Biochemist: The target is a phage tail assembly chaperone from Methylomagnum ishizawai, possibly just one domain of it: MPETTLSIGAVDFAFTVDHTAINTFLNDTTPADKIGPAFNFVMGCVAPDQKAALKNALTSGGEIKGILALQVAGTLVEEGADTVKVAVKKPKPKPSA

The starting design is an 85-residue minibinder: MDEFENYSLAEQVEILKKEAADLEAMSKSELLKKMIDILEFMLELIYEEVKENEGSMSEEKRKRLEEDAAYNKRRIARYRELLAQ

A model of the two together, with the target as the first chain:
């Protein structure tokens, strides 16, 4: 199972990114709200035992660090976009099987 | 006539391959547009952060935000070039 590891705030987080998660993120964004969808996307992809730590790394005072959340989400899409570029030639309905 | 069923099997396979390639290209265009939109939104957030904290922001943080902006501008330009092709 492909995993992507990103260092955020001196902690290494493991992410599993599938095509469905990317598609949901991209379709959920609007001109007015990209931070919420980005946060939901990265929280859905992180290792389950690291969710609390990632939430702490991406928030301050109960607010999402918007630039950071979007940067992590964008990096994960680009890691999965290589897979998506290959999958666009061979579409996969459920990459997270 | 030029109807699909009048072609040989080999010709039918080539027609279907071309149609699949056209669909793949449309999906790629959509992905590129979505990525540009996300990157532009992030650029706006970066510029707003710099503007709002211009007098109080550390030089190190400002440099990091400027590097993030430059990286995102480069990605946007590349995706726009791909869309224009």
């Amino acid at each position: 199972m492909p995993e992507t590891t990103l260092s955020i705030g001196a902690v290494d987080f493991a992410f599993t990114v599938d095509h469905t998660a990317i598609n949901t993120f991209l379709n959920d964004t609007t001109p007015a709200d990209k931070i919420g969808p980005a946060f939901n996307f990265v929280m859905g992809c992180v290792a389950p035992d690291q969710k609390a730590a990632l939430k702490n790394a991406l928030t301050s005072g109960g607010e999402i660090k918007g630039i950071l959340a979007l940067q992590v989400a964008g990096t994960l899409v680009e890691e999965g976009a290589d897979t998506v570029k290959v999958a666009v030639k061979k579409p996969k309905p459920k990459p997270s099987a | 006539m030029d109807e699909f069923e009048n072609y040989s099997l080999a010709e039918q396979v080539e027609i279907l391959k071309k149609e699949a390639a056209d669909l793949e290209a449309m999906s790629k265009s959509e992905l590129l547009k979505k990525m540009i939109d996300i990157l532009e939104f992030m650029l706006e957030l970066i510029y707003e952060e710099v503007k709002e904290n211009e007098g109080s922001m550390s030089e190190e943080k400002r440099k990091r935000l400027e590097e993030d902006a430059a990286y995102n501008k480069r990605r946007i330009a590349r995706y726009r070039e791909l869309l224009a092709q």

How does it sit?

Structural biologist: Mostly along its first helix. Binder L31, K34, M35 and I38 rest on target V84, L26, V77 and F25, respectively. Further along, binder F41, M42, L45 and I46 cover a largely hydrophobic patch formed by target K34, I35, I67, L70 and Q71. Binder D37 makes a salt bridge with target K34, while R75 and Y79 on the second helix make polar contacts with target E78. All structures and outcomes here are computed, and none has been confirmed by experiment.

Biochemist: Take the candidate with E24D, L31F and F41I. Is the predicted effect on affinity positive, negative or null?

Structural biologist: Strongly negative, with no reliable placement on the target. In the parent, the best design so far, binder E24 has no lasting contact, L31 meets target V84, and F41 lies against target K34, I35 and L70. Extra bulk at 31 or loss of the ring at 41 could spoil the fit, but their effects can't be separated.

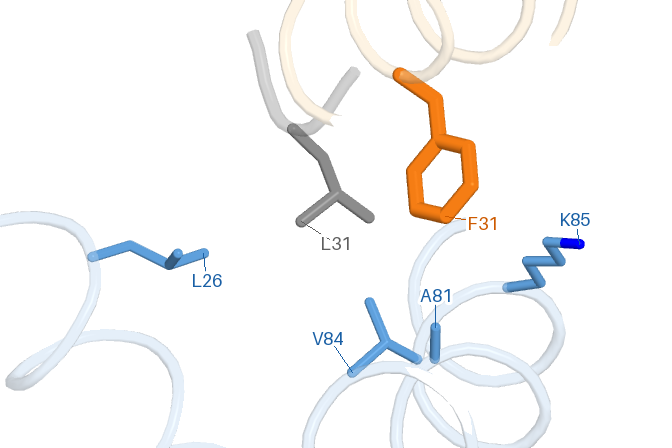
L31F overlaid on the parent's pose near target L26, A81, V84 and K85, with the old side chain gray, the new one orange and target residues blue. Each close-up shows one of several predicted models, with close polar atoms joined by dashes; only those that persist from model to model count as bonds in the text.

Biochemist: Were the binder to carry M42F, how would it fare?

Structural biologist: Likely far worse than the parent, and its pose becomes uncertain. The flexible methionine fits against target L70 and Q71. Phenylalanine is also hydrophobic, so I suspect the trouble is the shape of its broad, rigid ring.

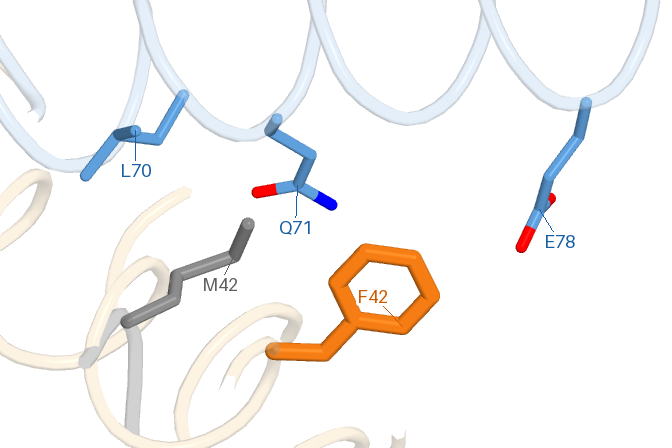
M42F overlaid on the parent's pose beside target L70, Q71 and E78.

Biochemist: Would an L45V candidate be expected to bind better or worse?

Structural biologist: Much worse, with no convincing pose. Binder L45 spans target I35 and I67. Valine is shorter and less comfortable in a helix, so it may fail to fill that space.

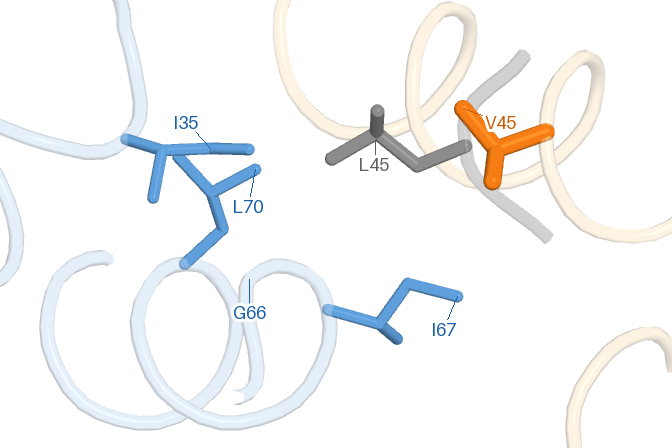
L45V with target I35, G66, I67 and L70.

Biochemist: Tell me whether S27A, M35I and F41Y together affect binding.

Structural biologist: They seem to: predicted binding weakens, and the placement is unreliable. Binder S27 has no steady partner, M35 rests on target V77, and F41 covers the patch around target L70. Isoleucine branches near the backbone and tyrosine adds a hydroxyl, but I can't single out a cause.

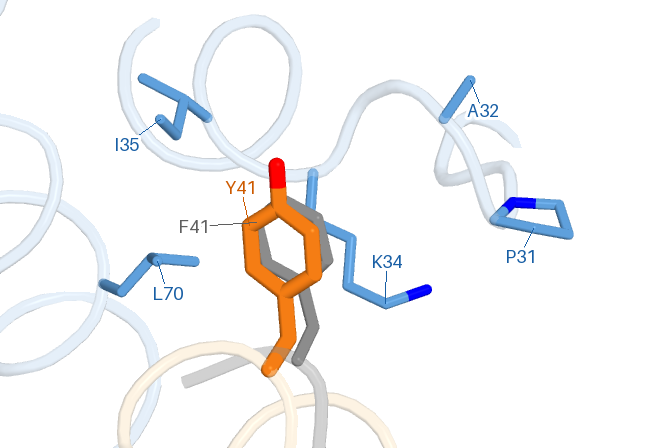
F41Y with target P31, A32, K34, I35 and L70.

Biochemist: What is the predicted effect of L31E, D68E and Y71F?

Structural biologist: Strongly negative, leaving no dependable pose. Binder D68 and Y71 only graze target Q71 and E78, whereas L31 sits on target V84. A charge against that hydrophobic side chain is a plausible problem, though it isn't tested alone.

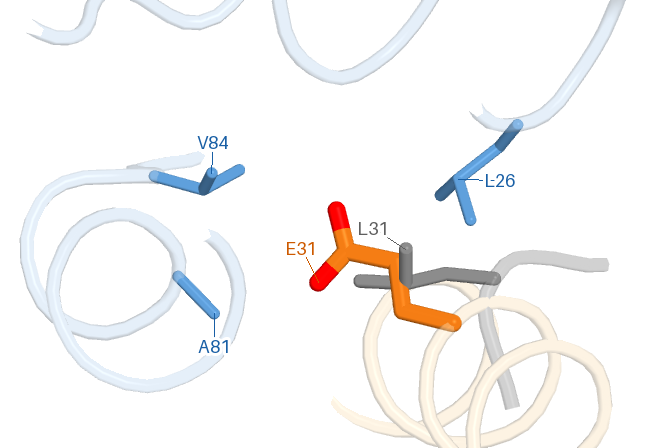
L31E with target L26, A81 and V84.

Biochemist: How would a candidate with F41Y, M42L and D68Y fare?

Structural biologist: Likely far better, and it becomes the parent. Binder Y41 keeps target K34 and L70 but loses I35. Binder L42 holds target L70 and Q71 and adds I67. Where the aspartate merely brushed the target, Y68 lies against its I67, Q71 and P91 and hydrogen-bonds to the backbone of its K92 and K94.

The second helix engages elsewhere too: binder L65 meets target I67, Y71 meets target P91, and N72 hydrogen-bonds to target Q71, although Y79 loses its bond to target E78. Broader coverage around target I67 and Q71 may explain the gain, but the changes share the credit.

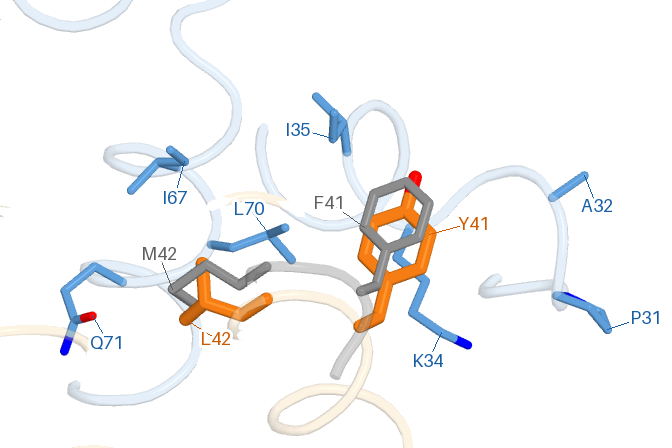
F41Y and M42L with target P31, A32, K34, I35, I67, L70 and Q71.

Biochemist: Would L32W, L45W and E49K make predicted binding better or worse?

Structural biologist: Far worse, with no trustworthy pose. In the parent, binder L32 touches target V84, L45 touches target I35 and I67, and E49 also leans on that I67. The tryptophans may crowd the interface, though the charge reversal could contribute.

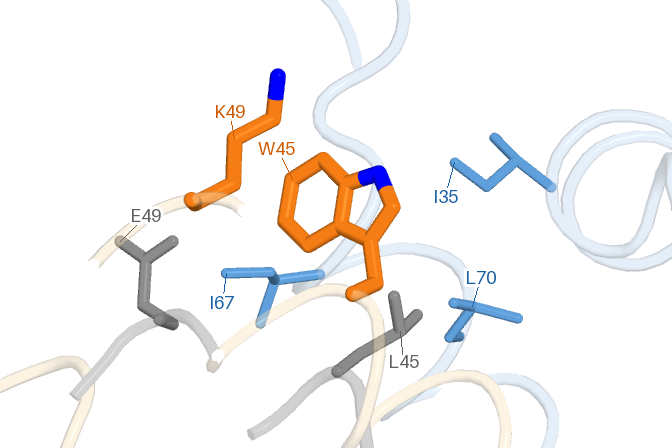
L45W and E49K with target I35, I67 and L70.

Biochemist: Does N72S affect binding?

Structural biologist: It appears to weaken it in the model. Binder N72 hydrogen-bonds to target Q71, while serine hardly reaches it, and binder Y68 also loses target I67. The longer amide probably helps hold the second helix in position.

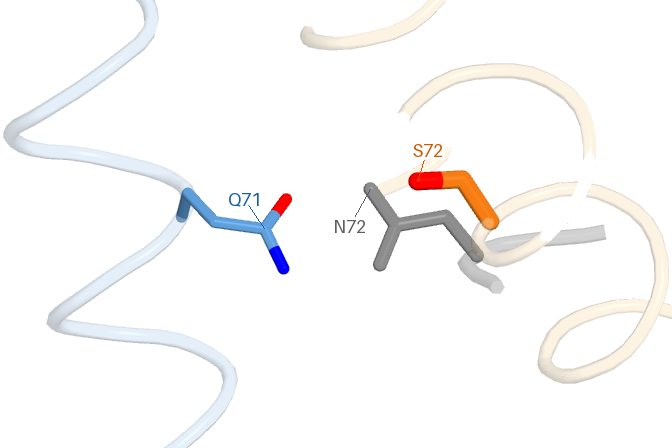
N72S beside target Q71.

Biochemist: Is the computed effect of I38Q, L42G and Y71G positive or negative?

Structural biologist: Heavily negative, and the pose is unresolved. Binder I38 covers target F25 and T29, and L42 covers target I67, L70 and Q71. Binder Y71 hydrogen-bonds to target E78 and lies along the target's tail from V88 to P91. Glutamine makes a hydrophobic contact polar, while the glycines remove side chains and may loosen both helices.

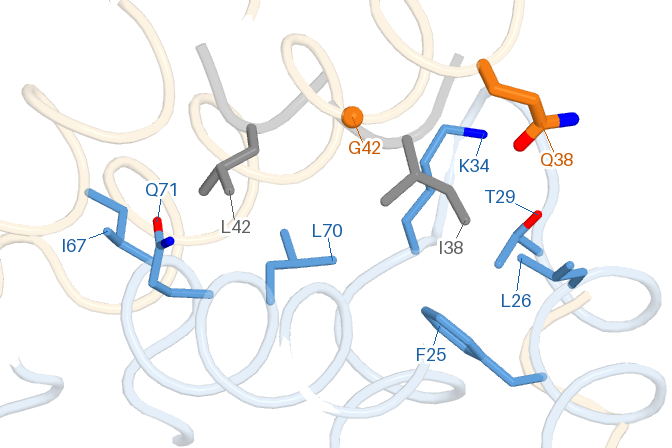
I38Q and L42G overlaid on the parent's pose near target F25, L26, T29, K34, I67, L70 and Q71.

Biochemist: Suppose the binder carries I38N, E67Y and Y68I. How does it compare?

Structural biologist: Likely far worse. Binder N38 only skims target F25 and T29, where isoleucine sits snugly. Binder I68 just grazes target I67 and Q71, without the tyrosine's bonds to the tail backbone. Position 67 goes from brushing target P91 to having no steady partner. Binder R64, Y71 and R78 also lose contacts toward the tail. The loss plausibly reflects looser packing on both helices.

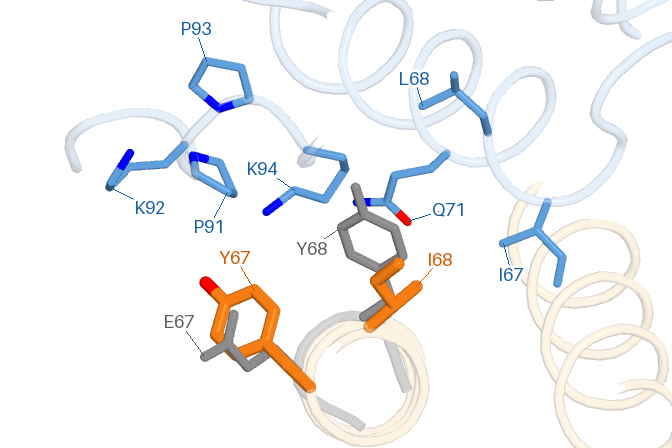
Y68I and E67Y with target I67, L68, Q71, P91, K92, P93 and K94.

Biochemist: Should E30V, D37R and Y79H bind better or worse?

Structural biologist: Much worse by prediction, with no credible placement. Binder E30 has no regular contact, D37 pairs with target K34, and Y79 rests on target V84 and V86. Arginine would face a like charge, and histidine offers less hydrophobic surface. Either could matter.

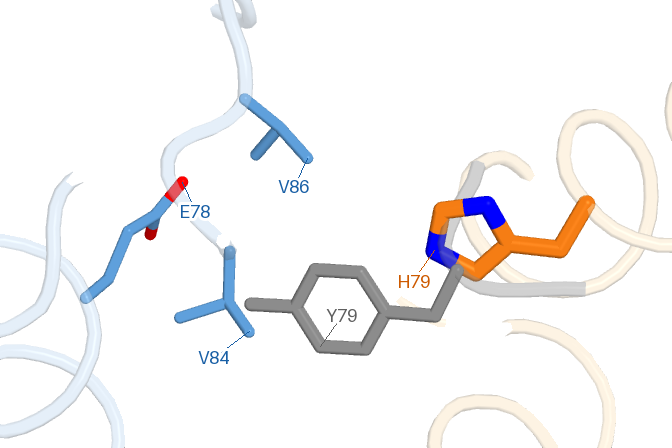
Y79H overlaid on the parent's pose near target E78, V84 and V86.

Biochemist: Tell me whether L65P makes a difference.

Structural biologist: It seems to: modelled binding weakens. Binder L65 touches target I67, and proline doesn't. Binder Y68 loses that I67 too, plus its bond to the backbone of target K94, although Y79 regains its bond to target E78. Besides removing the leucine's contact, proline may distort the helix.

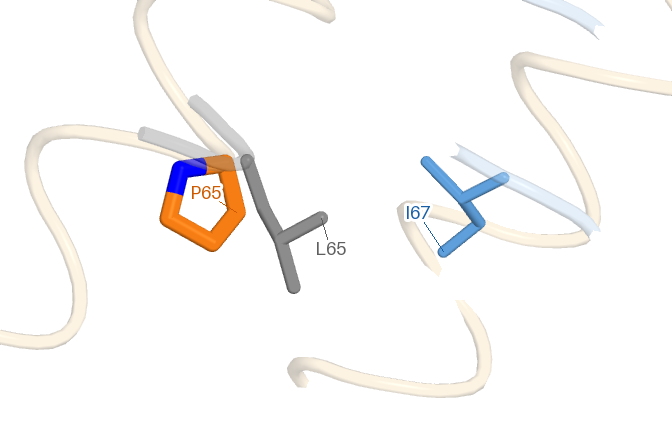
L65P beside target I67.

Biochemist: And K61D: positive, negative or null?

Structural biologist: Positive in the prediction, so this candidate is the new parent. Binder K61 only brushes target S96, and aspartate has no steady contact. Elsewhere, binder R78 gains a salt bridge and Y79 a hydrogen bond, both with target E78, while binder K28, L32 and R64 lose target T83, V84 and K94, respectively. A negative charge may suit the nearby lysine-rich target tail, but no direct contact shows that.

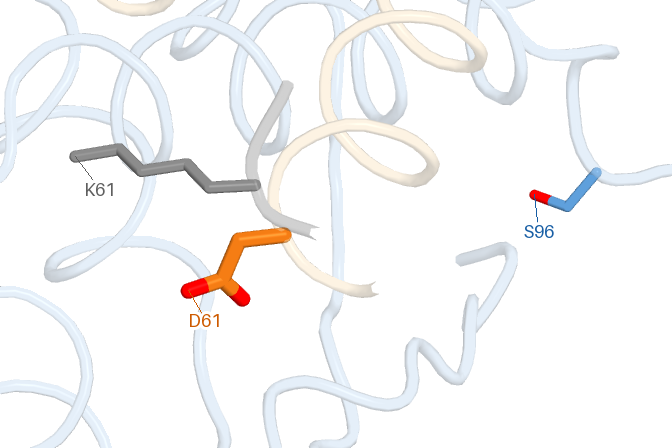
K61D beside target S96.

Biochemist: How would it fare with L65H?

Structural biologist: Likely worse than the parent. Histidine only glances off target I67. Binder L32, Y68 and Y71 pick up target V84, P91 and V88, but binder R75 leaves target G74 and R78 loses its salt bridge. Together with the proline result, this suggests that leucine's hydrophobic contact matters.

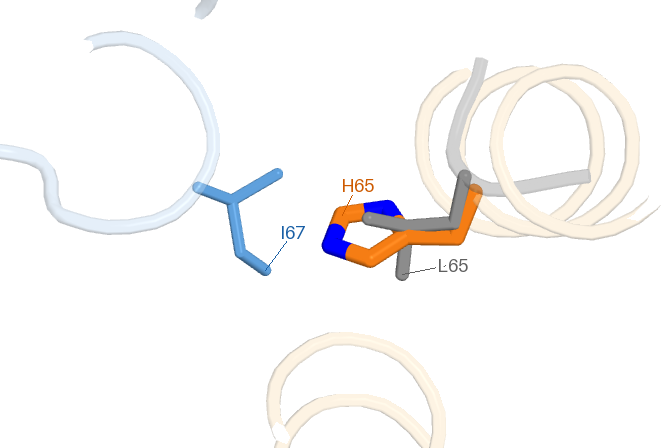
L65H beside target I67, with the parent overlaid on the new pose.

Biochemist: Is an A20G candidate predicted to bind better or worse?

Structural biologist: Worse. Neither residue has steady contact with the target, yet the pose shifts, and binder R75 and R78 lose target G74 and the salt bridge to target E78, respectively. Local contacts don't explain this; glycine may make the first helix less stable.

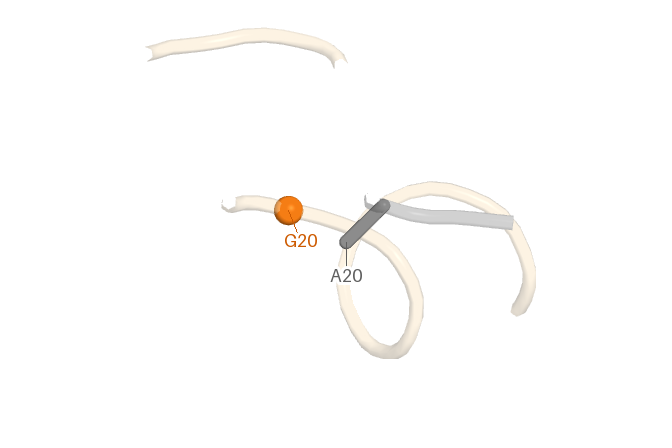
A20G with the parent overlaid on the new pose and no target residue close enough to draw.

Biochemist: Do L31F, N72W and R78Y affect binding?

Structural biologist: Predicted binding falls sharply, and no clear pose emerges. Binder L31 sits on target L26 and V84, N72 bonds to target Q71, and R78 pairs with target E78. Aromatic rings add bulk at each site and give up the amide and the charge. L31F again comes with other changes, so its own cost is unknown.

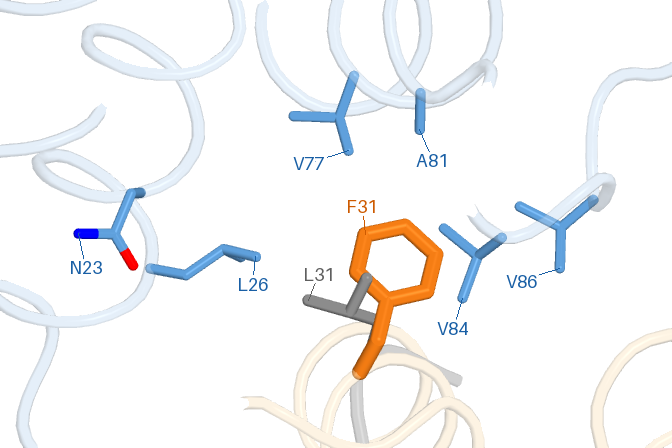
L31F with target N23, L26, V77, A81, V84 and V86.

Biochemist: What is the expected effect of L31V, I38L and R75N?

Structural biologist: Strongly negative. The pose shifts, and binder V31 loses target V84 and scarcely reaches L26. Binder L38 keeps target F25 but trades T29 for K34, while binder D37 loses its salt bridge to that lysine. Binder R75 engages target G74 and forms a salt bridge with target E78, which the short, neutral asparagine only grazes. Lost reach and lost charge pairing probably both contribute.

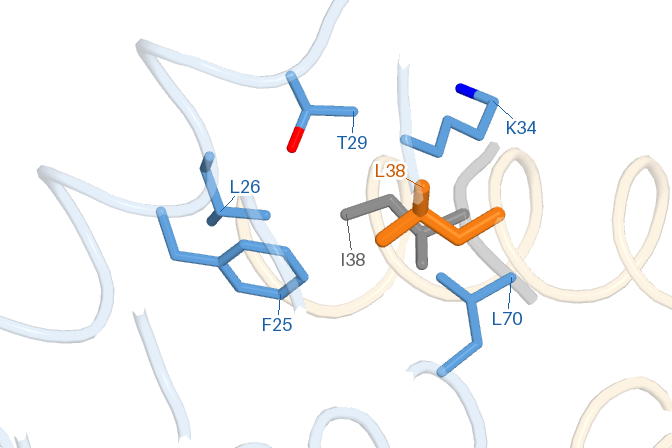
I38L with target F25, L26, T29, K34 and L70.

Biochemist: Were the binder to carry Y71E, how would it do?

Structural biologist: Likely better, and the change is kept. In this parent, binder Y71 only skims target Q71, T75 and E78, and glutamate likewise skims the first two. Binder R75 exchanges its contacts with target G74 for a hydrogen bond to target T75, and binder Y79 settles on target V84. The benefit may be indirect, through repositioned neighbours.

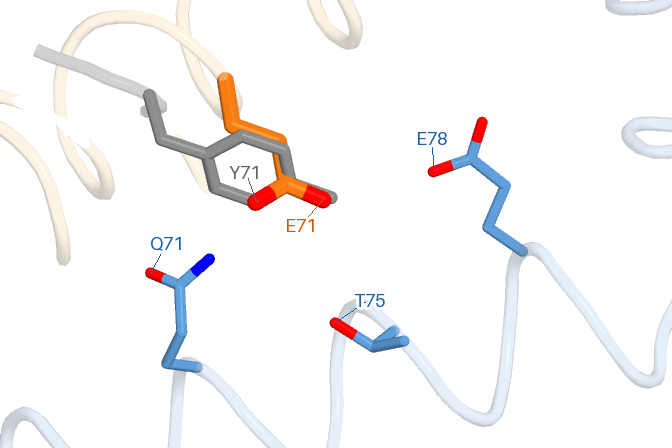
Y71E with target Q71, T75 and E78.

Biochemist: Which design comes out best overall?

Structural biologist: That one, carrying F41Y, M42L, K61D, D68Y and Y71E. It is predicted to bind far better than the start, with a confidently modelled interface.

Its sequence is: MDEFENYSLAEQVEILKKEAADLEAMSKSELLKKMIDILEYLLELIYEEVKENEGSMSEEDRKRLEEYAAENKRRIARYRELLAQ

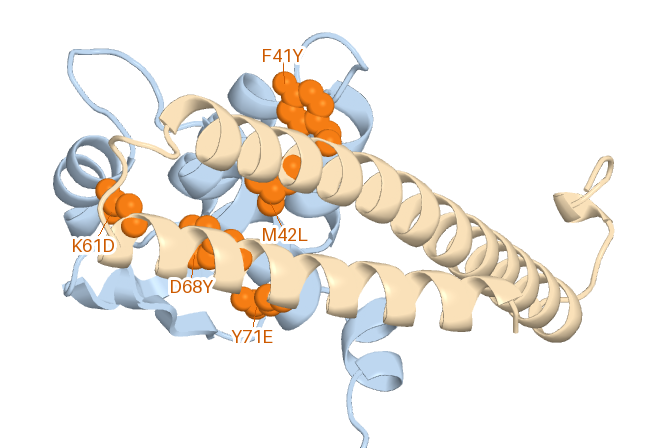
The final complex, with the target pale blue, the binder pale orange and side chains that differ from the start as orange spheres.

Biochemist: So what does this target want from a binder?

Structural biologist: The predictions favor close hydrophobic coverage of target I67 and L70, with polar contacts alongside. Binder L42, L45, I46, E49, L65 and Y68 surround target I67, and Y41 lies on target K34 and L70. Binder L31, M35 and I38 continue the hydrophobic strip over target L26, V77 and F25, and Y79 covers target V84.

For polar partners, they favor binder D37 opposite target K34, N72 opposite target Q71, and R75 and R78 opposite target E78. Acidic residues suit binder 61 and 71, though neither makes a firm contact. Contacts with the target's tail come and go, and the final design does without them.

Single changes argue against phenylalanine at binder 42, valine at 45, proline or histidine at 65, serine at 72 and glycine at 20, even though that position is away from the interface. Less directly, the grouped changes warn against altering the size of L31, making 31 or 38 polar, or breaking the salt bridges.